The starting design is a 120-residue nanobody modelled against a MafI family immunity protein from Neisseria. All structures and binding outcomes here are computed predictions, and none was measured in an assay.

Target sequence: MKTLEKRMKALDKRIMKFGKSLEGRLDARLIESALDYIHYSERFLAFEILCTYIEDFDVRLTEQESREISFINKEFEIESTSD

Starting nanobody: EVQLLESGGGEVQPGGSLRLSCAASGFTFGVISDSWYRQAPGKQREWVSVILLDGYTQYAESVKGRFTISRDNAKNTLYLQMSSLRAEDTAVYYCARLEKLSGRSVKKSWGQGTLVTVKP

A model of the two together, with the target as the first chain:
Amino acid sequence: MKTLEKRMKALDKRIMKFGKSLEGRLDARLIESALDYIHYSERFLAFEILCTYIEDFDVRLTEQESREISFINKEFEIESTSD
Amino acid sequence: EVQLLESGGGEVQPGGSLRLSCAASGFTFGVISDSWYRQAPGKQREWVSVILLDGYTQYAESVKGRFTISRDNAKNTLYLQMSSLRAEDTAVYYCARLEKLSGRSVKKSWGQGTLVTVKP
Repeated sequence: MKTLEKRMKALDKRIMKFGKSLEGRLDARLIESALDYIHYSERFLAFEILCTYIEDFDVRLTEQESREISFINKEFEIESTSD
Repeated sequence: EVQLLESGGGEVQPGGSLRLSCAASGFTFGVISDSWYRQAPGKQREWVSVILLDGYTQYAESVKGRFTISRDNAKNTLYLQMSSLRAEDTAVYYCARLEKLSGRSVKKSWGQGTLVTVKP
């Protein structure tokens, strides 16, 4: 429990940092609106909304950003199987 | 499940105006955002405008200042007021709704589209 909880809180911080890194390429209020779901314990939803906007707005991602998405998706798979 | 139906498309002269409507019907679990998109002949679909649940709006740079998105919650209807229309605005216009589903997923629902033609 303590290890998983720490891991998921670290994931929240990664998602917030990832979302903020898109400023300039994605409207800042759309980013804020998506990330706000983390404050309601909806990290999965926050990330899904961000990914939807990235696709819709044709946001060009760096190679590092694409790897970050893959890492975050992997973390969600781990959390899902731990339920 | 929500169903979206666009209307209001047609032919218009450059500089003219049109108002598009998107009537929503059926069940909606939780609205995240409503949007307009368009697809010109031979091009990929592109985002035009979004309205969030709290009323925040944003526009693609190409339409900013000319188009206005709004929503009438009582009528469950999304609008796009278009003015100062140009030939490059010719496209099929689609409304879309991004919804929160129960659990951890989202769903985007699309209308069938309405054609706007700005004659050269």

Numbering runs sequentially along each chain, with no antibody scheme. Residues belong to the binder unless marked as the target's.

The nanobody lies across a mostly helical surface. CDR2 covers target D27, R29 and L30, while I32 in CDR1 rests on target I49. Framework Y37 and W47 meet target D56 and F57. CDR3 combines packing with salt bridges to target E42, D56 and E79. Each candidate is made from the template, the best design so far, which is initially this one.

## Candidate 1

L52Q/Q58N/R104I/S105M alters CDR2 and CDR3. L52 rests on target L30, Q58 hydrogen-bonds to target D27, R104 contacts target F44 and E79, and S105 grazes target L45.

Predicted engagement of the target wanes sharply. No reliable pose emerges, so contacts cannot show which replacement is responsible.

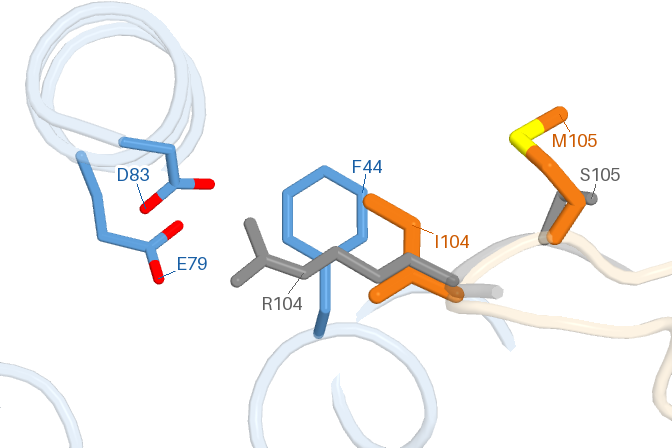
R104I and S105M laid onto the template's pose near target F44, E79 and D83, with old side chains gray, new ones orange and target residues blue. These views use one predicted model apiece and draw its polar contacts as dashes; some don't hold up in repeat predictions, and the text doesn't count them.

## Candidate 2

L52T/G103L shortens the leucine on target L30 and replaces a CDR3 glycine that skims target E42.

Introducing the pair leaves predicted affinity about unchanged, and the template stays. Both new residues touch the target lightly. Binder S33 gains a hydrogen bond to target Y53, perhaps offsetting lost packing at L52 and Y37.

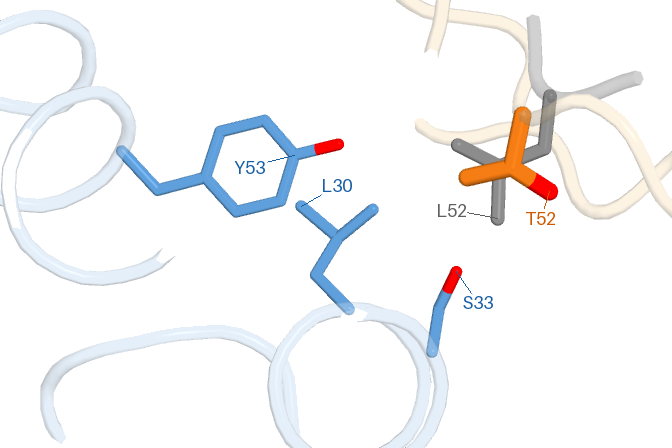
L52T near target L30, S33 and Y53.

## Candidate 3

I32L/L52Q reshapes the CDR1 side chain on target I49 and makes the CDR2 side chain on target L30 polar.

On this prediction, binding would be much weaker. The binder has no dependable placement. Disturbing two hydrophobic contacts together may be the cause.

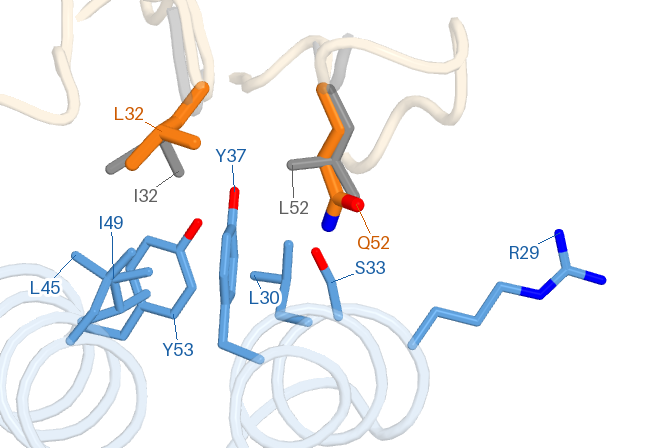
I32L and L52Q laid onto the template's pose near target L30 and I49.

## Candidate 4

Consider L52R/R104L, which puts a charge beside target L30 and removes the arginine that lies on target F44 and pairs with target E79.

It badly hurts predicted binding, leaving no trustworthy pose. Either burying a charge or losing a salt bridge could be costly.

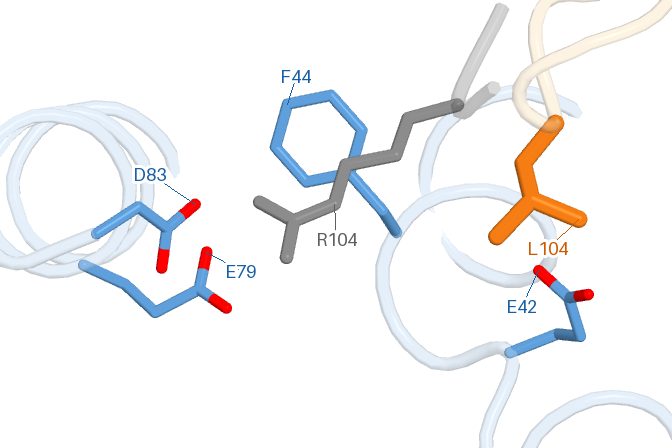
R104L laid onto the template's pose near target F44 and E79.

## Candidate 5

L98F/G103R enlarges two CDR3 residues. L98 lies against target T52, and G103 brushes target E42.

Compared with the template, this binder shows a gain in predicted affinity, and both replacements carry forward. F98 spreads over target I49, T52 and Y53, while R103 hydrogen-bonds to the backbone of target S41. The broad ring probably covers this helix better, though either replacement could supply the gain.

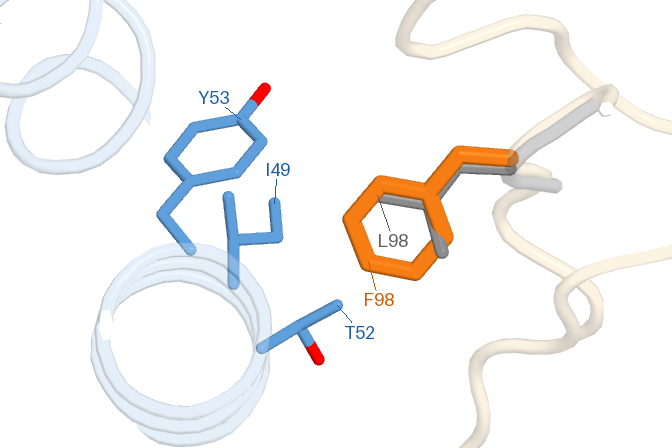
L98F near target I49, T52 and Y53.

## Candidate 6

Y56N/F98R removes two rings: Y56 in CDR2, which contacts target D27 and R29, and F98, which covers target I49, T52 and Y53.

The computed result is a large loss of binding relative to the template. No pose is reliable, but both polar substitutes seem poorly suited to reproducing aromatic packing.

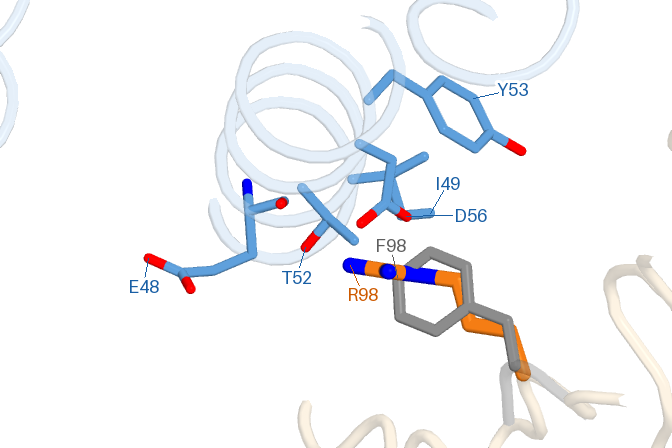
F98R laid onto the template's pose near target I49, T52 and Y53.

## Candidate 7

D54P/F98D/S102A/R103K changes the F98 ring and the CDR2 aspartate paired with target R29. It also replaces S102, which skims target L45, and R103, bonded to target S41.

Modelled engagement falls steeply, with no convincing pose. An aspartate facing the largely nonpolar patch around target I49 is one plausible cause, and proline may also distort CDR2.

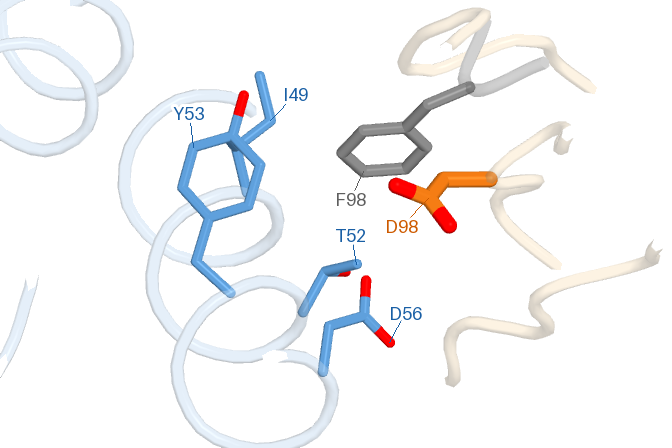
F98D near target I49, T52 and Y53.

## Candidate 8

Y56I/K108N replaces the tyrosine hydrogen-bonded to target D27 and the CDR3 lysine paired with target D56.

Introducing them greatly decreases predicted affinity. I56 keeps only target R29, and N108 makes no lasting contact. The binder shifts, D54 loses its salt bridge, and F98 leaves target T52 and Y53. The original polar contacts may help hold the binder in register.

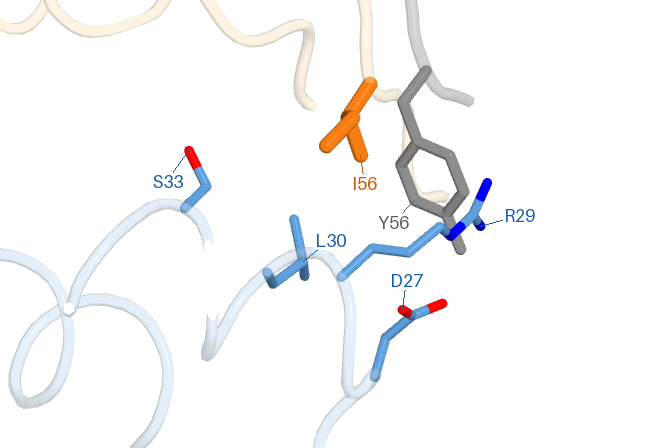
Y56I near target D27, R29 and L30.

## Candidate 9

D54W/S105I replaces the salt-bridge partner of target R29 and a CDR3 serine that grazes target F44 and L45.

On this prediction, binding would be far weaker. W54 rests on target S33, and I105 only brushes target F44. Y56 and F98 both lose some original packing, suggesting that the added bulk or missing charge unsettles the wider interface.

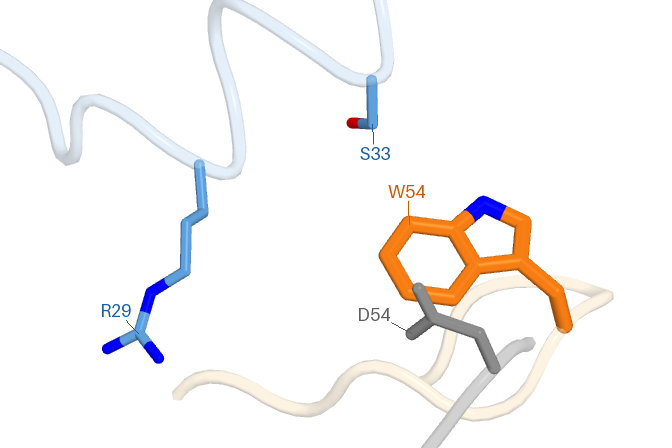
D54W near target R29 and S33.

## Candidate 10

Take Y56F/R103A, which removes the hydroxyl of the tyrosine bonded to target D27 and trims the arginine bonded to target S41.

It hurts predicted binding. F56 keeps target R29 but loses target D27, and A103 merely skims target F44 and L45. Either missing hydrogen bond could explain the decline.

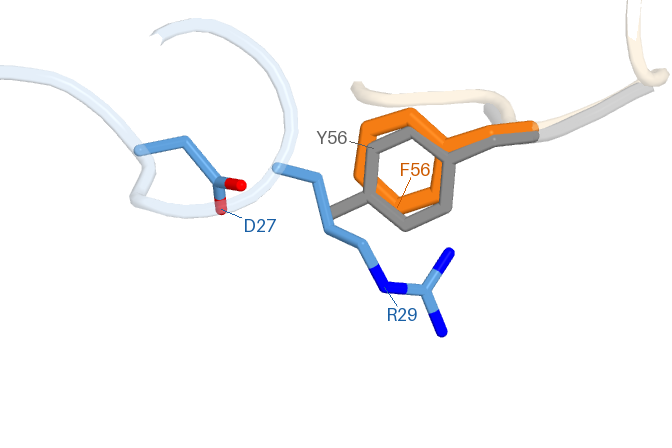
Y56F near target D27 and R29.

## Candidate 11

V31I/R104Y changes a CDR1 valine with no stable contact and the arginine on target F44 and E79.

Against the template, the variant shows essentially no change in predicted affinity and is not kept. I31 remains uninvolved. Y104 packs against target F44 without the salt bridge, which suggests that charge is dispensable here.

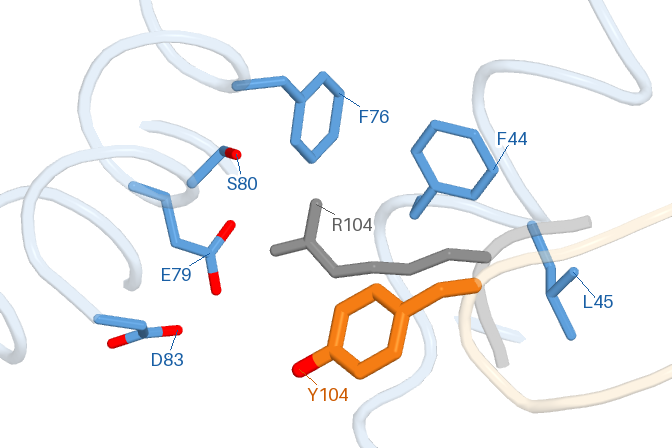
R104Y near target F44, F76 and E79.

## Candidate 12

S33M/L52Q/Y56D/R104W spans all three loops. S33 in CDR1 grazes target Y53, L52 and Y56 cover target D27, R29 and L30, and R104 meets target F44 and E79.

The predicted result is a gain in binding, and this becomes the template. In a shifted pose, M33 packs against target I49 and Y53. W104 lies across target F44, F76, E79 and S80 and hydrogen-bonds to target D83. CDR2 meanwhile loosens: Q52 only brushes target S33, binder D56 has no steady partner, and D54 and Q58 lose their polar links. The new packing probably outweighs these losses.

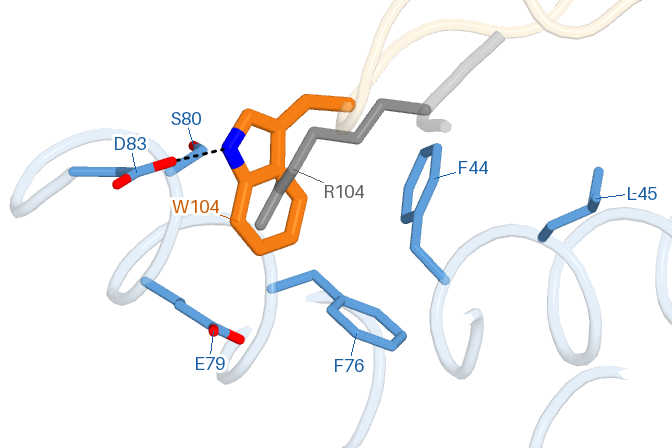
R104W near target F44, F76, E79, S80 and D83.

## Candidate 13

L53D/W104T replaces a CDR2 leucine that skims target Y37 and the tryptophan on target F44 and F76.

Predicted engagement wanes. D53 has no stable contact, and T104 just reaches target F44. Threonine is probably too small to cover the surface that the indole ring occupies.

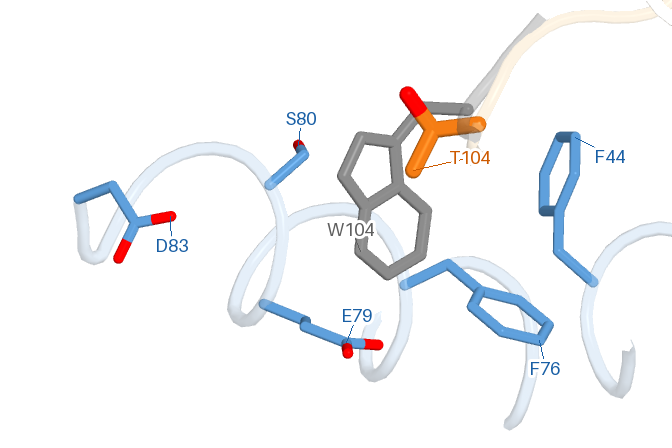
W104T near target F44, F76 and D83.

## Candidate 14

L53P/Q58N/K100R/W104Y changes the same two residues, along with Q58, now on target R29, and K100, paired with target E42.

Introducing these decreases predicted affinity. P53 has no steady contact, N58 grazes target R29, and R100 keeps the salt bridge. Y104 retains the packing partners but hydrogen-bonds to target E79 instead of target D83. With so much preserved, the contacts offer no clear explanation.

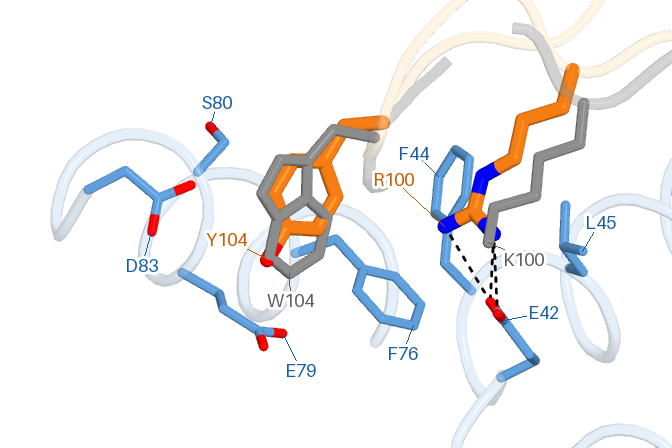
W104Y and K100R near target E42, F44, F76 and E79.

## Candidate 15

M33I/Q52E/T57M/R103F replaces M33, on target I49 and Y53, and R103, now paired with target E79 and D83. In CDR2, Q52 skims target S33 and T57 has no regular partner.

On this prediction, binding would be weaker. I33 keeps only target I49, F103 brushes target F44, and M57 stays uninvolved. E52 gains a hydrogen bond to target S33, apparently too little to repay the lost packing and salt bridges.

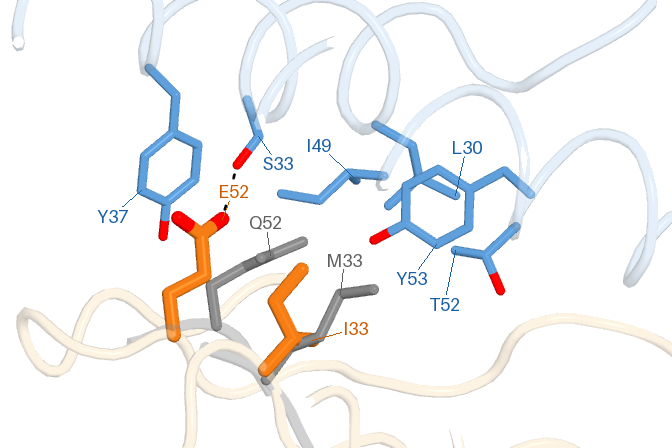
M33I and Q52E near target S33, I49 and Y53.

## Candidate 16

Now consider M33Y/T57D, which puts a ring in place of the methionine on target I49 and Y53 and adds charge at the unengaged position 57.

It hurts modelled binding. Y33 keeps only target Y53, D57 grazes target R29, and K108 loses a hydrogen bond to target T52. Flexible methionine may fit here better than a rigid ring or branched isoleucine.

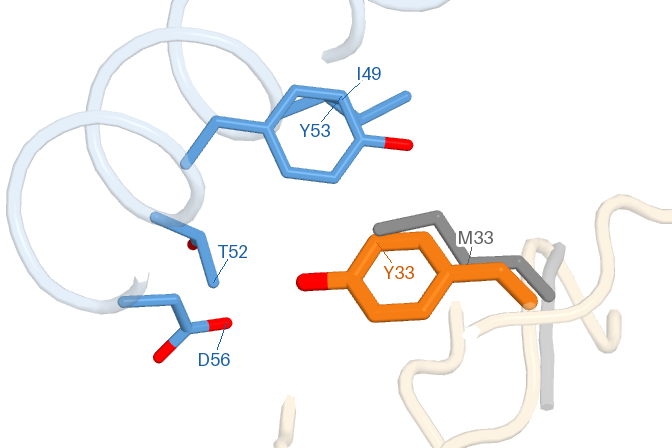
M33Y near target I49, T52 and Y53.

## Candidate 17

I32V/T57E/K100R/K108Y alters I32, now on target Y37 and L45, the unengaged T57, and the lysines paired with target E42 and D56.

Relative to the template, the variant shows a large loss of predicted affinity. V32 and R100 keep their partners, and E57 finds none. Y108 packs against target T52 and hydrogen-bonds to target D56 but cannot form a salt bridge. That lost charge is a likely contributor, as in candidate 8, although neither isolates it.

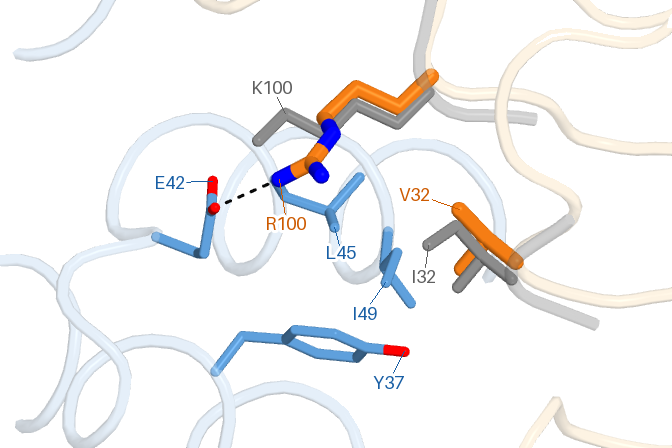
I32V and K100R near target Y37, E42 and L45.

## Candidate 18

Q52L/D56Y restores two starting CDR2 residues. In the template, Q52 grazes target S33 and binder D56 makes no lasting contact.

The computed result is a gain in binding, and both replacements are kept. L52 rests on target L30 again, Y56 covers target D27, R29 and L30, and both Y56 and Q58 hydrogen-bond to target D27. Candidate 12 therefore seems to improve despite its CDR2 pair.

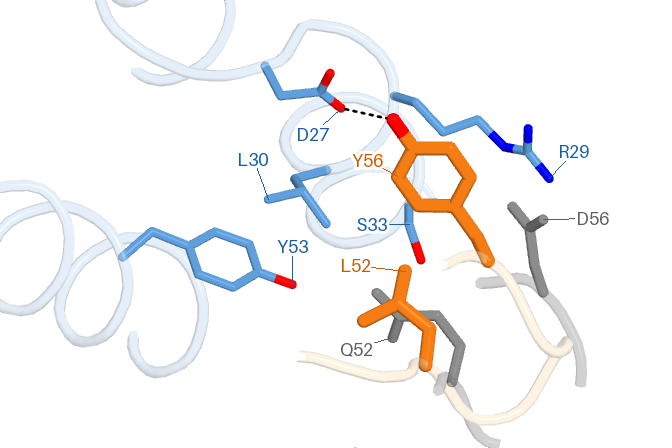
D56Y and Q52L near target D27, R29 and L30.

## The best design and what the target favors

Candidate 18 is the best overall and is predicted to bind far better than the start, from which it differs by S33M/L98F/G103R/R104W. Its interface is modelled with confidence.

Final nanobody: EVQLLESGGGEVQPGGSLRLSCAASGFTFGVIMDSWYRQAPGKQREWVSVILLDGYTQYAESVKGRFTISRDNAKNTLYLQMSSLRAEDTAVYYCARFEKLSRWSVKKSWGQGTLVTVKP

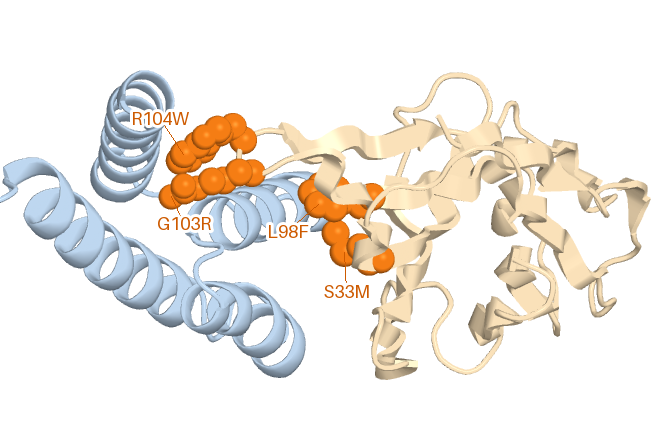
The final complex, with the target pale blue, the binder pale orange and side chains that differ from the start as orange spheres.

The predictions favor a hydrophobic center, with I32, flexible M33 and aromatic F98 covering the target helix from L45 to Y53. Framework Y37 and W47 extend this contact to target D56 and F57. Position 104 does best with tryptophan, which covers target F44 and F76 while hydrogen-bonding to target D83. In CDR2, the favored arrangement is leucine at 52 against target L30, with Y56 and Q58 hydrogen-bonding to target D27.

Around this packing, the models favor complementary charges: D54 for target R29, K100 for target E42, R103 for target E79 and D83, and K108 for target D56. They disfavor designs with a charge at 98, a small residue at 104, no tyrosine at 56, or a neutral residue at 54 or 108. Because every candidate combines replacements, these preferences for single positions remain inferences.